# Changing an antibody against an Anaerococcus DNA-packaging protein

The starting design is an antibody Fv modelled against a DNA-packaging protein from Anaerococcus. Its heavy chain lies along the target's first helix and reaches a neighbouring hydrophobic patch, while its light chain meets the N-terminus and a nearby loop. Every structure and binding effect here is computed, not measured.

Target: MKNAEKIDSLTTLVKQREGILNSVQDEYIKAIVEGVIKELEKQHGISVNLDDMDIFMLIVDMASFRYSNRDSIEGFPKHLEYRLRNFYINKSNDIEGE

Starting design: VH: QVQLLESGAELARPGASVKLSCKASGYTFTVYWMQWVRQRPGQGLEWIGAILPDSGKTRYSQKFKGKATLTADTSSSTASMQLSSLASEDSAVYYCARSLLYIDYWGQGTSVTVSS VL: DIQMTQSPSSLSASLGGKVTITCKANQDISKELAWYQHKPGKGPRLLIYYAKKLESGISSRFSGSGSGRDYSFSISNLEPEDAATYYCLQDKGDPDTFGGGTKLEIK

In silico complex, binder last:
Amino acid sequence: MKNAEKIDSLTTLVKQREGILNSVQDEYIKAIVEGVIKELEKQHGISVNLDDMDIFMLIVDMASFRYSNRDSIEGFPKHLEYRLRNFYINKSNDIEGE
Amino acid sequence: QVQLLESGAELARPGASVKLSCKASGYTFTVYWMQWVRQRPGQGLEWIGAILPDSGKTRYSQKFKGKATLTADTSSSTASMQLSSLASEDSAVYYCARSLLYIDYWGQGTSVTVSS
Amino acid sequence: DIQMTQSPSSLSASLGGKVTITCKANQDISKELAWYQHKPGKGPRLLIYYAKKLESGISSRFSGSGSGRDYSFSISNLEPEDAATYYCLQDKGDPDTFGGGTKLEIK
């Protein structure tokens, strides 16, 4: 599946999580999804592989949080921060993957 | 359990159009791409295109642009493919298949026969 | 278009044996490749995704490997039910493209 299609799938999953049934906010939610991917790459040093279901679902959860808290400057909840730390540790172990 | 229920066999004359349907159940229809693939007699599999039911976004193989038109009805959880200007080379079995990151479930196929 | 060259086109093997099928892409597909089993009168079934990951509910007798342009698929301890046509599919490039298929017969 192409990266553009994966971004569209991520956008739709965020909409499902948030109970959004129309397309009015599609570009806004897509921008949040893209922003989360950039955050993972720039702030956490993770090369994002969208075929990794763990990172795929982490992006959905992070973007859903950003959407629900779009008027706030809060950091991510501790459970998301824990998943980020575990993914970072596991990513350093994956450099020798096939 | 996931099901993709494809419409029944079609007989058509050259130049006609047919509309094939694929009714989904057992999963959230809107979040999975619906793929369409054909197999001509004695040939391998050919990808036709895909639709994301939530947005209506489509992608087509260049070979099938103008031939195939994909739609999705979220109220009935049904994806459809219209094949236009049918010719003998369009005689095939047509499959629908769903994907989130990769195709993980296929329908059983719909036979289309184009003959004069 | 990304072309997938699948080899061999047909194959005959004995029960309990092992077979290997290959797909070679004409450009790097970064492991965005899946393997399907197709039996007459049925829709294909997903076996392996992302070059080597086993789909849920699929026997570990099936395996995949490879990277870049070169990919392999193997079936060990062949059973009569393994008689089928096998296809690789790449979804890195547009359009998605299948290998030509490998018809496996069990003798």
């Amino acid at each position: 599946m192409k990266n553009a299609e994966k971004i569209d799938s991520l956008t739709t999953l965020v909409k499902q999580r948030e109970g959004i049934l129309n397309s009015v906010q599609d570009e806004y939610i897509k921008a949040i999804v893209e922003g989360v991917i950039k955050e993972l790459e720039k702030q956490h040093g993770i090369s994002v592989n969208l075929d990794d279901m763990d990172i795929f679902m982490l992006i959905v959860d992070m973007a859903s949080f950003r959407y629900s808290n779009r008027d706030s400057i809060e950091g991510f909840p501790k459970h998301l921060e824990y998943r980020l730390r575990n993914f970072y540790i596991n990513k350093s172990n994956d450099i020798e993957g096939e | 359990q996931v099901q993709l229920l494809e419409s029944g066999a079609e007989l058509a004359r050259p130049g006609a159009s047919v509309k094939l349907s694929c009714k989904a159940s057992g999963y959230t229809f809107t979040v999975y791409w619906m793929q369409w693939v054909r197999q001509r007699p004695g040939q391998g599999l050919e990808w036709i295109g895909a639709i994301l039911p939530d947005s209506g976004k489509t992608r087509y193989s260049q070979k099938f642009k103008g031939k195939a038109t994909l739609t999705a009805d979220t109220s009935s959880s049904t994806a459809s493919m219209q094949l236009s200007s049918l010719a003998s080379e369009d005689s095939a079995v047509y499959y629908c298949a769903r994907s989130l990151l990769y195709i993980d479930y296929w329908g059983q196929g719909t036979s289309v026969t184009v003959s004069s | 278009d990304i072309q997938m060259t699948q080899s061999p086109s047909s194959l005959s093997a004995s029960l309990g044996g092992k077979v290997t099928i290959t797909c070679k892409a004409n450009q790097d597909i970064s492991k965005e490749l899946a393997w399907y089993q197709h039996k007459p009168g049925k829709g294909p079934r997903l076996l392996i995704y992302y070059a080597k990951k086993l789909e849920s509910g699929i026997s570990s007798r099936f395996s995949g490997s490879g990277s870049g342009r070169d990919y392999s698929f193997s079936i060990s301890n062949l059973e009569p039910e393994d008689a089928a046509t096998y296809y690789c599919l790449q979804d890195k490039g547009d359009p998605d493209t299948f290998g030509g298929g490998t018809k496996l017969e069990i003798k």

Numbering runs sequentially along each chain. Antibody residues are labelled heavy or light, and unlabelled ones belong to the target. Each step changes the parent, the best design so far.

## Step 1: heavy L101F + Y102D + light K31R + Y50V

Heavy Leu101 sits among Lys6, Asp51, Met53 and Phe56, while heavy Tyr102 has no steady contact. Light Lys31 hydrogen-bonds to the Glu98 backbone, and light Tyr50 to Asn49.

Carrying these changes, the complex is predicted to be less stable than the parent's. No reliable pose emerges, so the cause is uncertain, but phenylalanine may crowd the leucine's site.

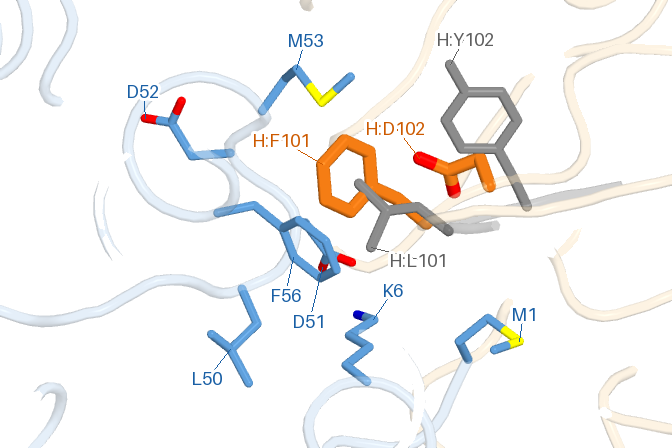
Heavy L101F and Y102D near Lys6, Met53 and Phe56, with old side chains gray, new ones orange and target residues blue. These views use one predicted model apiece and draw its polar contacts as dashes; some don't hold up in repeat predictions, and the text doesn't count them.

## Step 2: heavy D54S + L101D + light G93F + D96S

Heavy Asp54 forms a salt bridge with Lys15, and heavy Leu101 touches Met53 and Phe56. Lys2 is held by the light Gly93 backbone and light Asp96.

Applied to the parent, this set strongly disfavors predicted binding. The variant cannot be placed with confidence. Removing salt bridges and pushing a charge against hydrophobic residues could both be costly.

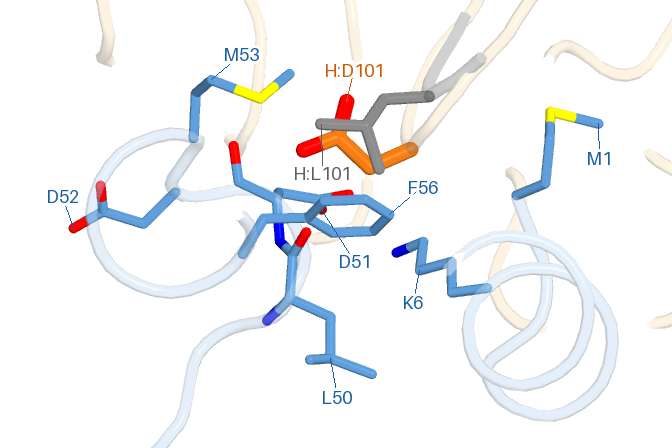
Heavy L101D near Asp51, Met53 and Phe56.

## Step 3: heavy W33F + S55I + R59T + L100A

Heavy Trp33 lies against Met1 and Glu5 and hydrogen-bonds to Ser9. Heavy Arg59 pairs with Glu5, heavy Leu100 touches Leu13, Met53 and Phe56, and heavy Ser55 has no steady partner.

So here's the deal: this variant is predicted to bind much worse. Its pose is unresolved, though phenylalanine lacks tryptophan's hydrogen-bond donor, and alanine probably leaves the hydrophobic patch underfilled.

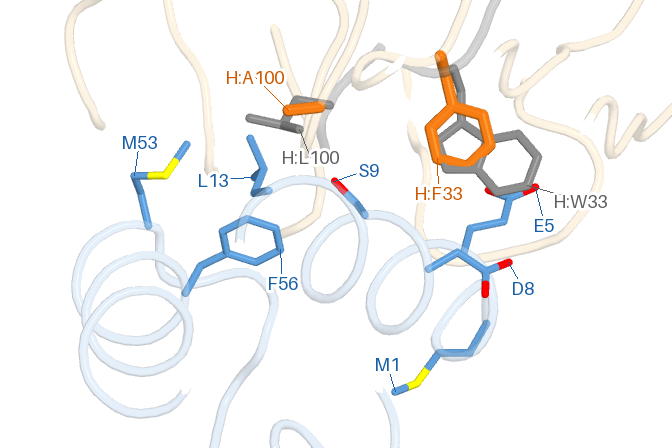
Heavy W33F and L100A near Met1, Ser9, Leu13 and Phe56.

## Step 4: light K31R + D96Q

Light Lys31 reaches Glu98 at the target's C-terminus, and light Asp96 makes a salt bridge with Lys2.

Were the binder to take on both changes, the expected result would be a loss of binding. There is no dependable pose to inspect. Arginine preserves its position's charge, so neutralizing the acid beside Lys2 seems the likelier cause.

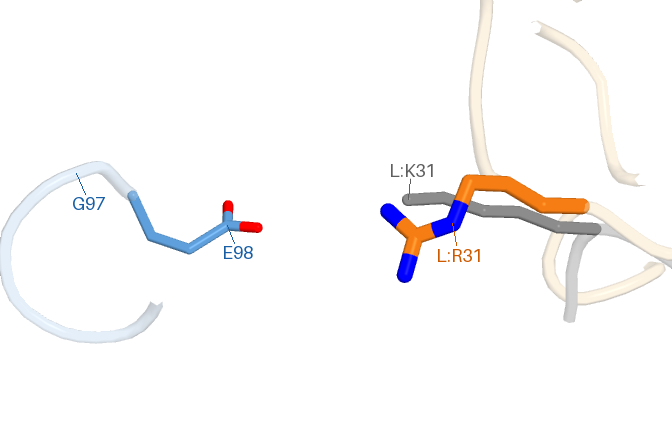
Light K31R near Gly97 and Glu98.

## Step 5: heavy R59K + L100Y

Heavy Arg59 pairs with Glu5, close to the like charge of Lys2. Heavy Leu100 nestles against Leu13, Met53 and Phe56.

With this pair, the modelled complex appears far less stable than the parent's. The arrangement is uncertain, but tyrosine's ring and polar hydroxyl may suit that greasy patch poorly.

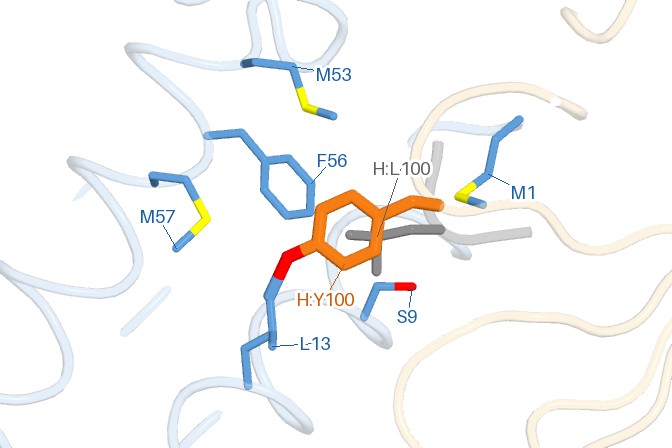
Heavy L100Y near Leu13, Met53 and Phe56.

## Step 6: heavy R59N + light D96E

Both old residues make salt bridges: heavy Arg59 with Glu5, and light Asp96 with Lys2.

Applied to the parent, the pair is about neutral for predicted binding, and the parent stays. Heavy Asn59 hydrogen-bonds to Glu5. Light Glu96 loses its bridge and sits near the like-charged Glu5, while light Asp94 now touches Lys2. The new contacts may offset the losses, and neither bridge looks indispensable.

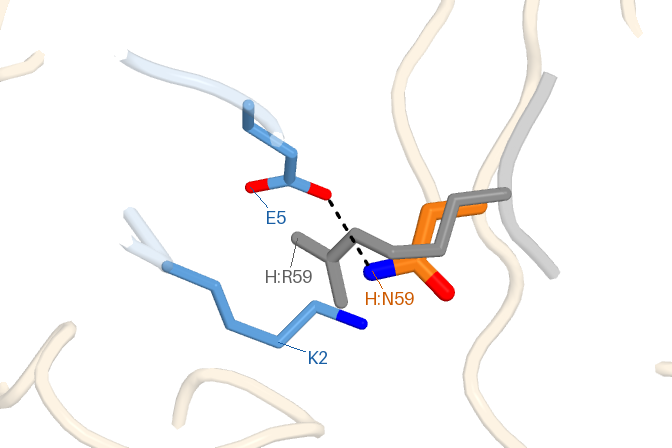
Heavy R59N near Lys2 and Glu5.

## Step 7: heavy V31P + light D94S

Heavy Val31 rests on Thr12, Leu13 and Gln16 along the first helix. Light Asp94 only grazes Lys2.

This variant is predicted to bind much better, and it becomes the parent. Heavy Pro31 keeps the Thr12 and Leu13 contacts and adds a backbone hydrogen bond to Ser9, while light Ser94 remains marginal. Heavy Trp33 gains a hydrogen bond to the Glu5 backbone, heavy Ser99 meets Met1, and the backbone-to-backbone bond with Met1 passes from light Asp91 to heavy Leu101.

Proline restricts backbone motion and may hold its loop in a shape that fits the helix, although the two changes are not tested separately.

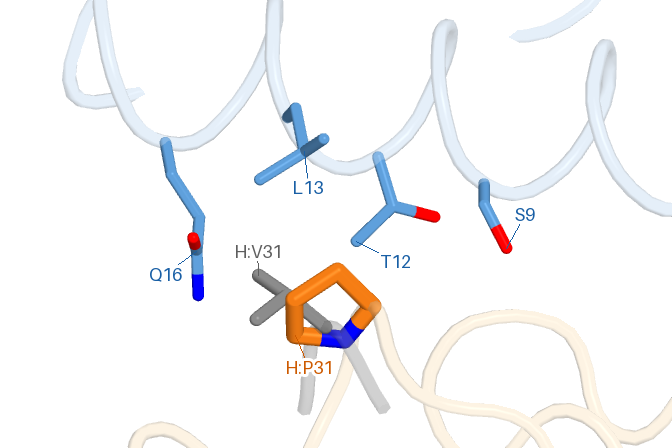
Heavy V31P beside Ser9, Thr12, Leu13 and Gln16.

## Step 8: heavy P31V + light K52D + K92H + S94D

Heavy Pro31 bonds to Ser9 through its backbone. Light Lys92 and light Ser94 brush Lys2, and light Lys52 has no steady contact.

Were the binder to adopt this set, predicted binding would weaken. Heavy Val31 regains Gln16 but loses the Ser9 bond, and heavy Ser99 and heavy Leu101 lose their Met1 contacts. The new light-chain residues make little or no contact. Undoing the previous step probably explains the decline, though the other two changes may contribute.

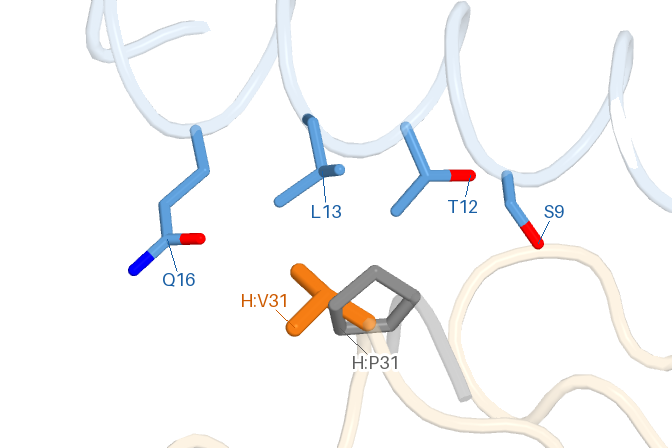
Heavy P31V beside Ser9, Thr12, Leu13 and Gln16.

## Step 9: heavy P31K + S99N + L100F + Y102F

Heavy Pro31 lies on Thr12 and Leu13, and heavy Leu100 on Phe56. Heavy Ser99 touches Met1, which heavy Tyr102 just skims.

Carrying these changes, the complex is computed to be far less stable, with no trustworthy pose. Lysine gives up proline's rigidity, and the larger residues in heavy CDR3 may not fit.

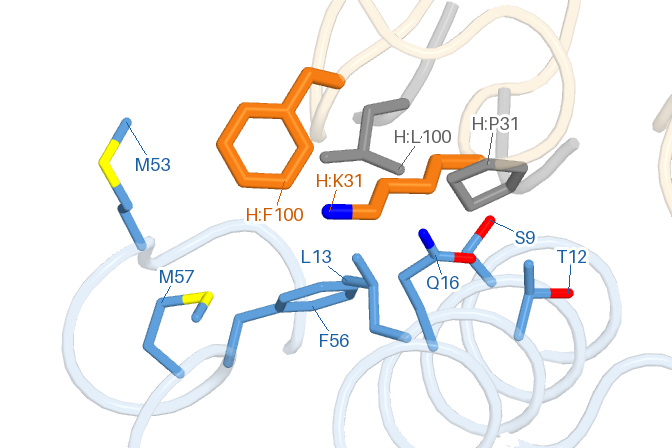
Heavy L100F and P31K near Thr12, Leu13 and Phe56.

## Step 10: heavy W33M + R59K

Heavy Trp33 covers Met1 and Glu5, with hydrogen bonds to Ser9 and the Glu5 backbone. In this parent, heavy Arg59 only brushes Glu5 and Asp8.

Together, the changes strongly disfavor modelled binding, and placement is uncertain. The tryptophan is the likelier loss, since methionine offers neither its flat surface nor its ring donor.

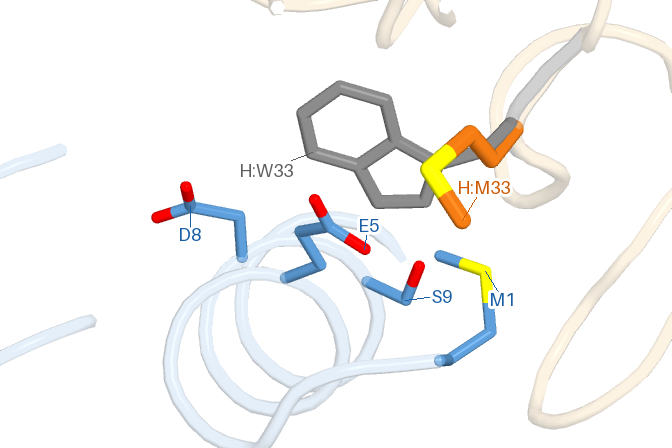
Heavy W33M laid onto the parent's pose, near Met1, Glu5 and Ser9.

## Step 11: heavy K57R + R59F + L100F + light D91R

Heavy Lys57 pairs with Asp8, heavy Arg59 skims Glu5 and Asp8, and heavy Leu100 touches Phe56. Light Asp91 hydrogen-bonds to the Met1 backbone.

Here's the deal with this variant: it is expected to bind far worse. No clear pose results. Possible causes include the ring at heavy position 100 and a positive charge facing the target's N-terminus.

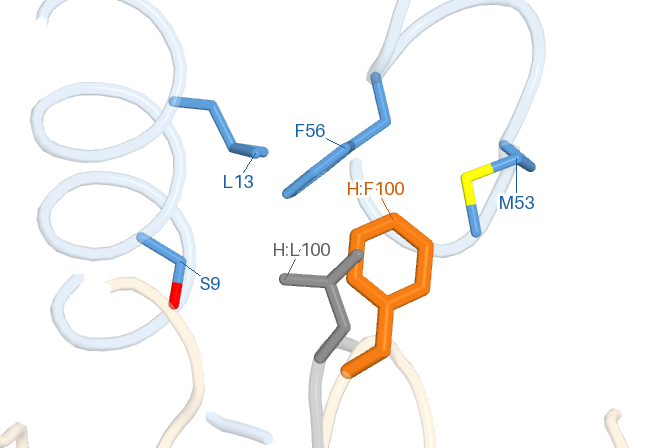
Heavy L100F laid onto the parent's pose, near Leu13, Met53 and Phe56.

## Step 12: heavy L101I + light Y50K

Heavy Leu101 touches Lys6, Asp51, Met53 and Phe56 and shares a backbone bond with Met1. Light Tyr50 hydrogen-bonds to Asn49 and leans on Asp51.

Making both changes brings a predicted improvement in binding, giving a new parent. Heavy Ile101 keeps Asp51, Met53 and Phe56 but releases Met1 and Lys6. Light Lys50 trades the Asn49 bond for a salt bridge with Asp51, and light Asp91 gains a backbone bond to Lys2. The charge pairing, isoleucine's branched shape, or both could be responsible.

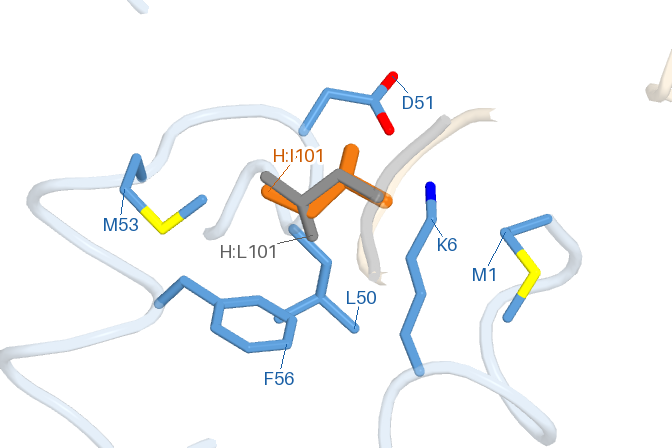
Heavy L101I near Asp51, Met53 and Phe56.

## Step 13: heavy P31D + light G93S

Both old residues hydrogen-bond through their backbones, heavy Pro31 to Ser9 and light Gly93 to Lys2. The proline also touches Thr12 and Leu13.

With these changes, the modelled complex appears much less stable and has no convincing pose. Aspartate is a poor partner for Leu13, and replacing proline and glycine may reshape both loops.

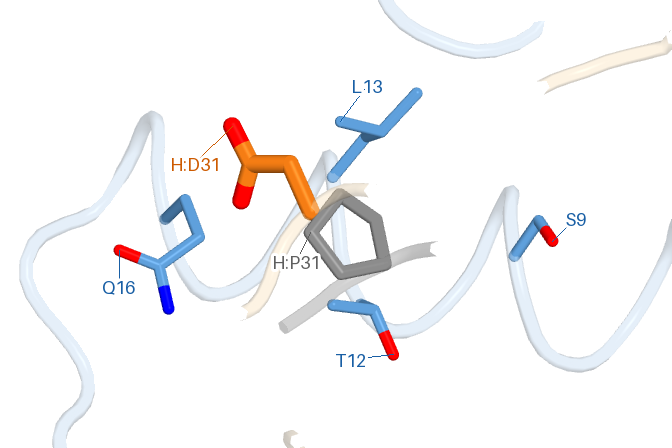
Heavy P31D near Ser9, Thr12 and Leu13.

## Step 14: heavy W33L + D54Y + L100Y + light D91N

Heavy Trp33 spans Met1, Glu5 and Ser9, heavy Asp54 bonds to Thr12 and Lys15, and heavy Leu100 meets Phe56. Light Asp91 bonds to Met1 and Lys2.

Applied to the parent, this set sharply reduces predicted binding. With the pose unresolved and so many contact residues altered, no single cause stands out.

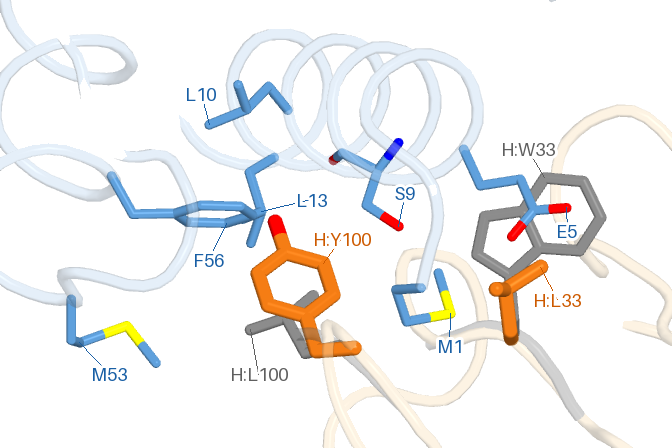
Heavy L100Y and W33L laid onto the parent's pose, near Met1, Ser9, Leu13 and Phe56.

## Step 15: heavy L52K + S99I + I101M + light E32L

Heavy Leu52 touches Asp8, heavy Ser99 touches Met1, and heavy Ile101 meets Asp51, Met53 and Phe56. Light Glu32 sits near the like-charged Asp51.

This variant is predicted to bind much worse, and it cannot be placed reliably. Any relief of repulsion at Asp51 is apparently outweighed, perhaps by crowding around Met1.

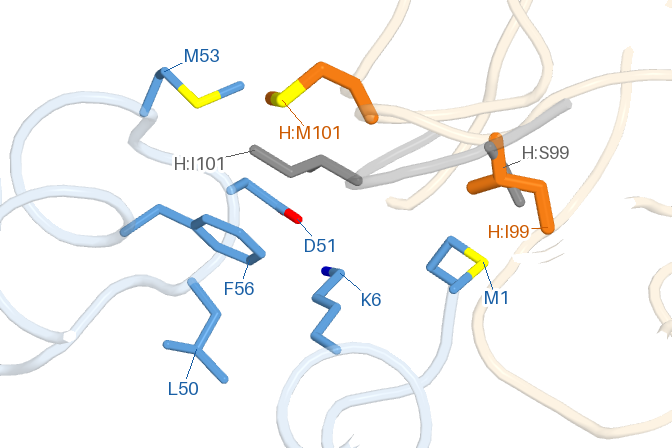
Heavy I101M and S99I laid onto the parent's pose, near Met1, Met53 and Phe56.

## Step 16: light D91R + D96G

Light Asp91 hydrogen-bonds to Met1 and Lys2, and light Asp96 forms a salt bridge with Lys2.

Were the binder to take on this pair, a large loss of binding would be expected. The pose is uncertain, but swapping acids for arginine and glycine plausibly spoils the charge match with the positive N-terminus.

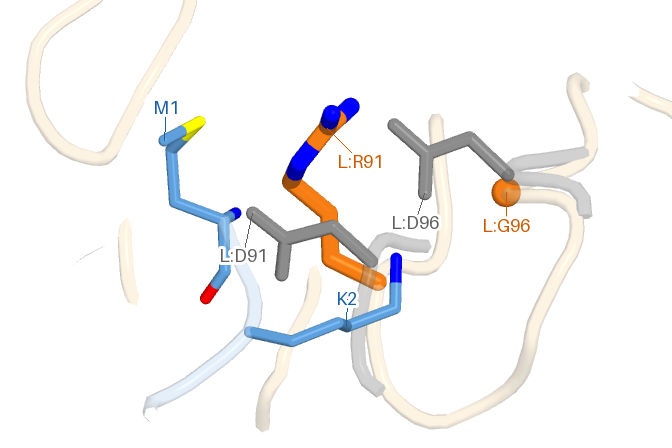
Light D91R and D96G laid onto the parent's pose, near Met1 and Lys2.

## Step 17: heavy T28F + L52F + light K31R + K50Y

Heavy Thr28 grazes Gln16, and heavy Leu52 touches Asp8. Light Lys50 pairs with Asp51, while light Lys31 has no steady contact here.

Carrying these changes, the complex is predicted to be more stable, and the variant becomes the parent. Heavy Phe28 rests on Gln16, and heavy Phe52 spreads across Asp8, Ser9 and Thr12. Light Tyr50 touches Asn49 and Asp51, while light Arg31 stays unengaged. Heavy Leu100 regains Leu13 and light Asp91 settles against Met1, though heavy Trp33 loses its Ser9 bond.

Broader coverage of the helix by the new rings is a plausible explanation. The Asp51 salt bridge appears dispensable.

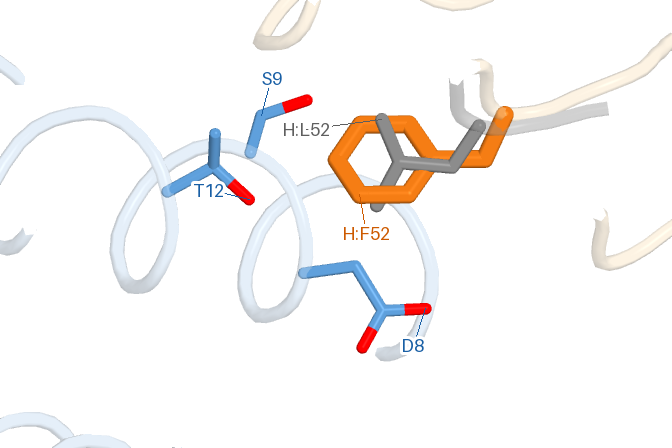
Heavy L52F beside Asp8, Ser9 and Thr12.

## Step 18: heavy F52R + I101L

Heavy Phe52 covers Asp8, Ser9 and Thr12, and heavy Ile101 lies against Asp51, Met53 and Phe56.

Applied to the parent, the pair strongly disfavors computed binding and leaves no dependable pose. Earlier parents accommodate leucine at heavy position 101, so arginine is the stronger suspect. Despite the nearby Asp8, heavy position 52 may need a nonpolar surface.

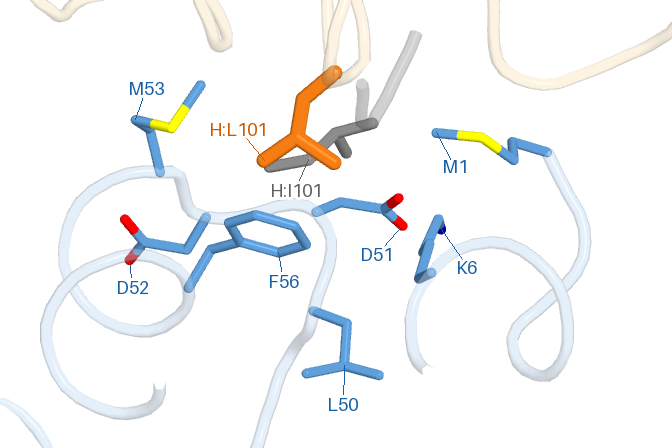
Heavy I101L near Asp51, Met53 and Phe56.

## The final design and what the target wants

The best design comes from step 17 and carries heavy T28F + V31P + L52F + L101I + light K31R + D94S. Its modelled interface is confident, and it is predicted to bind far better than the start.

Final design: VH: QVQLLESGAELARPGASVKLSCKASGYFFTPYWMQWVRQRPGQGLEWIGAIFPDSGKTRYSQKFKGKATLTADTSSSTASMQLSSLASEDSAVYYCARSLIYIDYWGQGTSVTVSS VL: DIQMTQSPSSLSASLGGKVTITCKANQDISRELAWYQHKPGKGPRLLIYYAKKLESGISSRFSGSGSGRDYSFSISNLEPEDAATYYCLQDKGSPDTFGGGTKLEIK

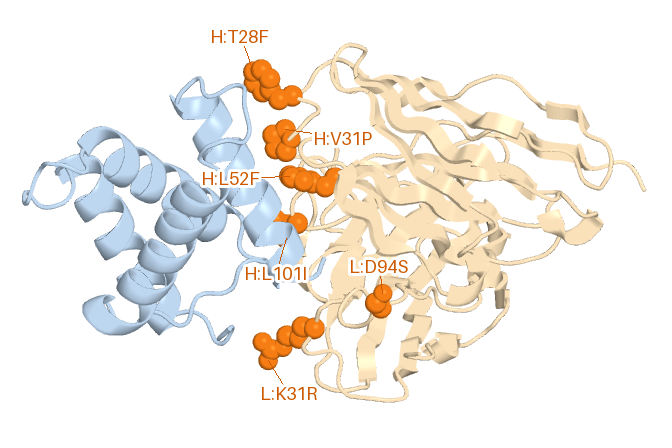
The final complex, with the target pale blue, the binder pale orange and side chains that differ from the start as orange spheres.

Along the first helix, the predictions favor rings: heavy Pro31 at Ser9, Thr12 and Leu13, heavy Trp33 at Met1 and Glu5, heavy Phe52 over Asp8 to Thr12, and heavy Phe28 at Gln16. On the Met53 and Phe56 patch, they favor branched aliphatic side chains, with leucine at heavy position 100 and isoleucine or leucine at 101.

Around these, the favored designs keep heavy Asp54 facing Lys15, heavy Lys57 facing Asp8, and acids at light positions 91 and 96 by Met1 and Lys2. Heavy position 59 tolerates arginine or asparagine beside Glu5, and light position 50 tyrosine or lysine beside Asp51.

The predictions argue against replacing heavy Trp33, putting aromatics or alanine at heavy position 100, adding charge at heavy positions 31, 52 or 101, and stripping the acids from light CDR3. Because every change is tested alongside others, these preferences remain inferences.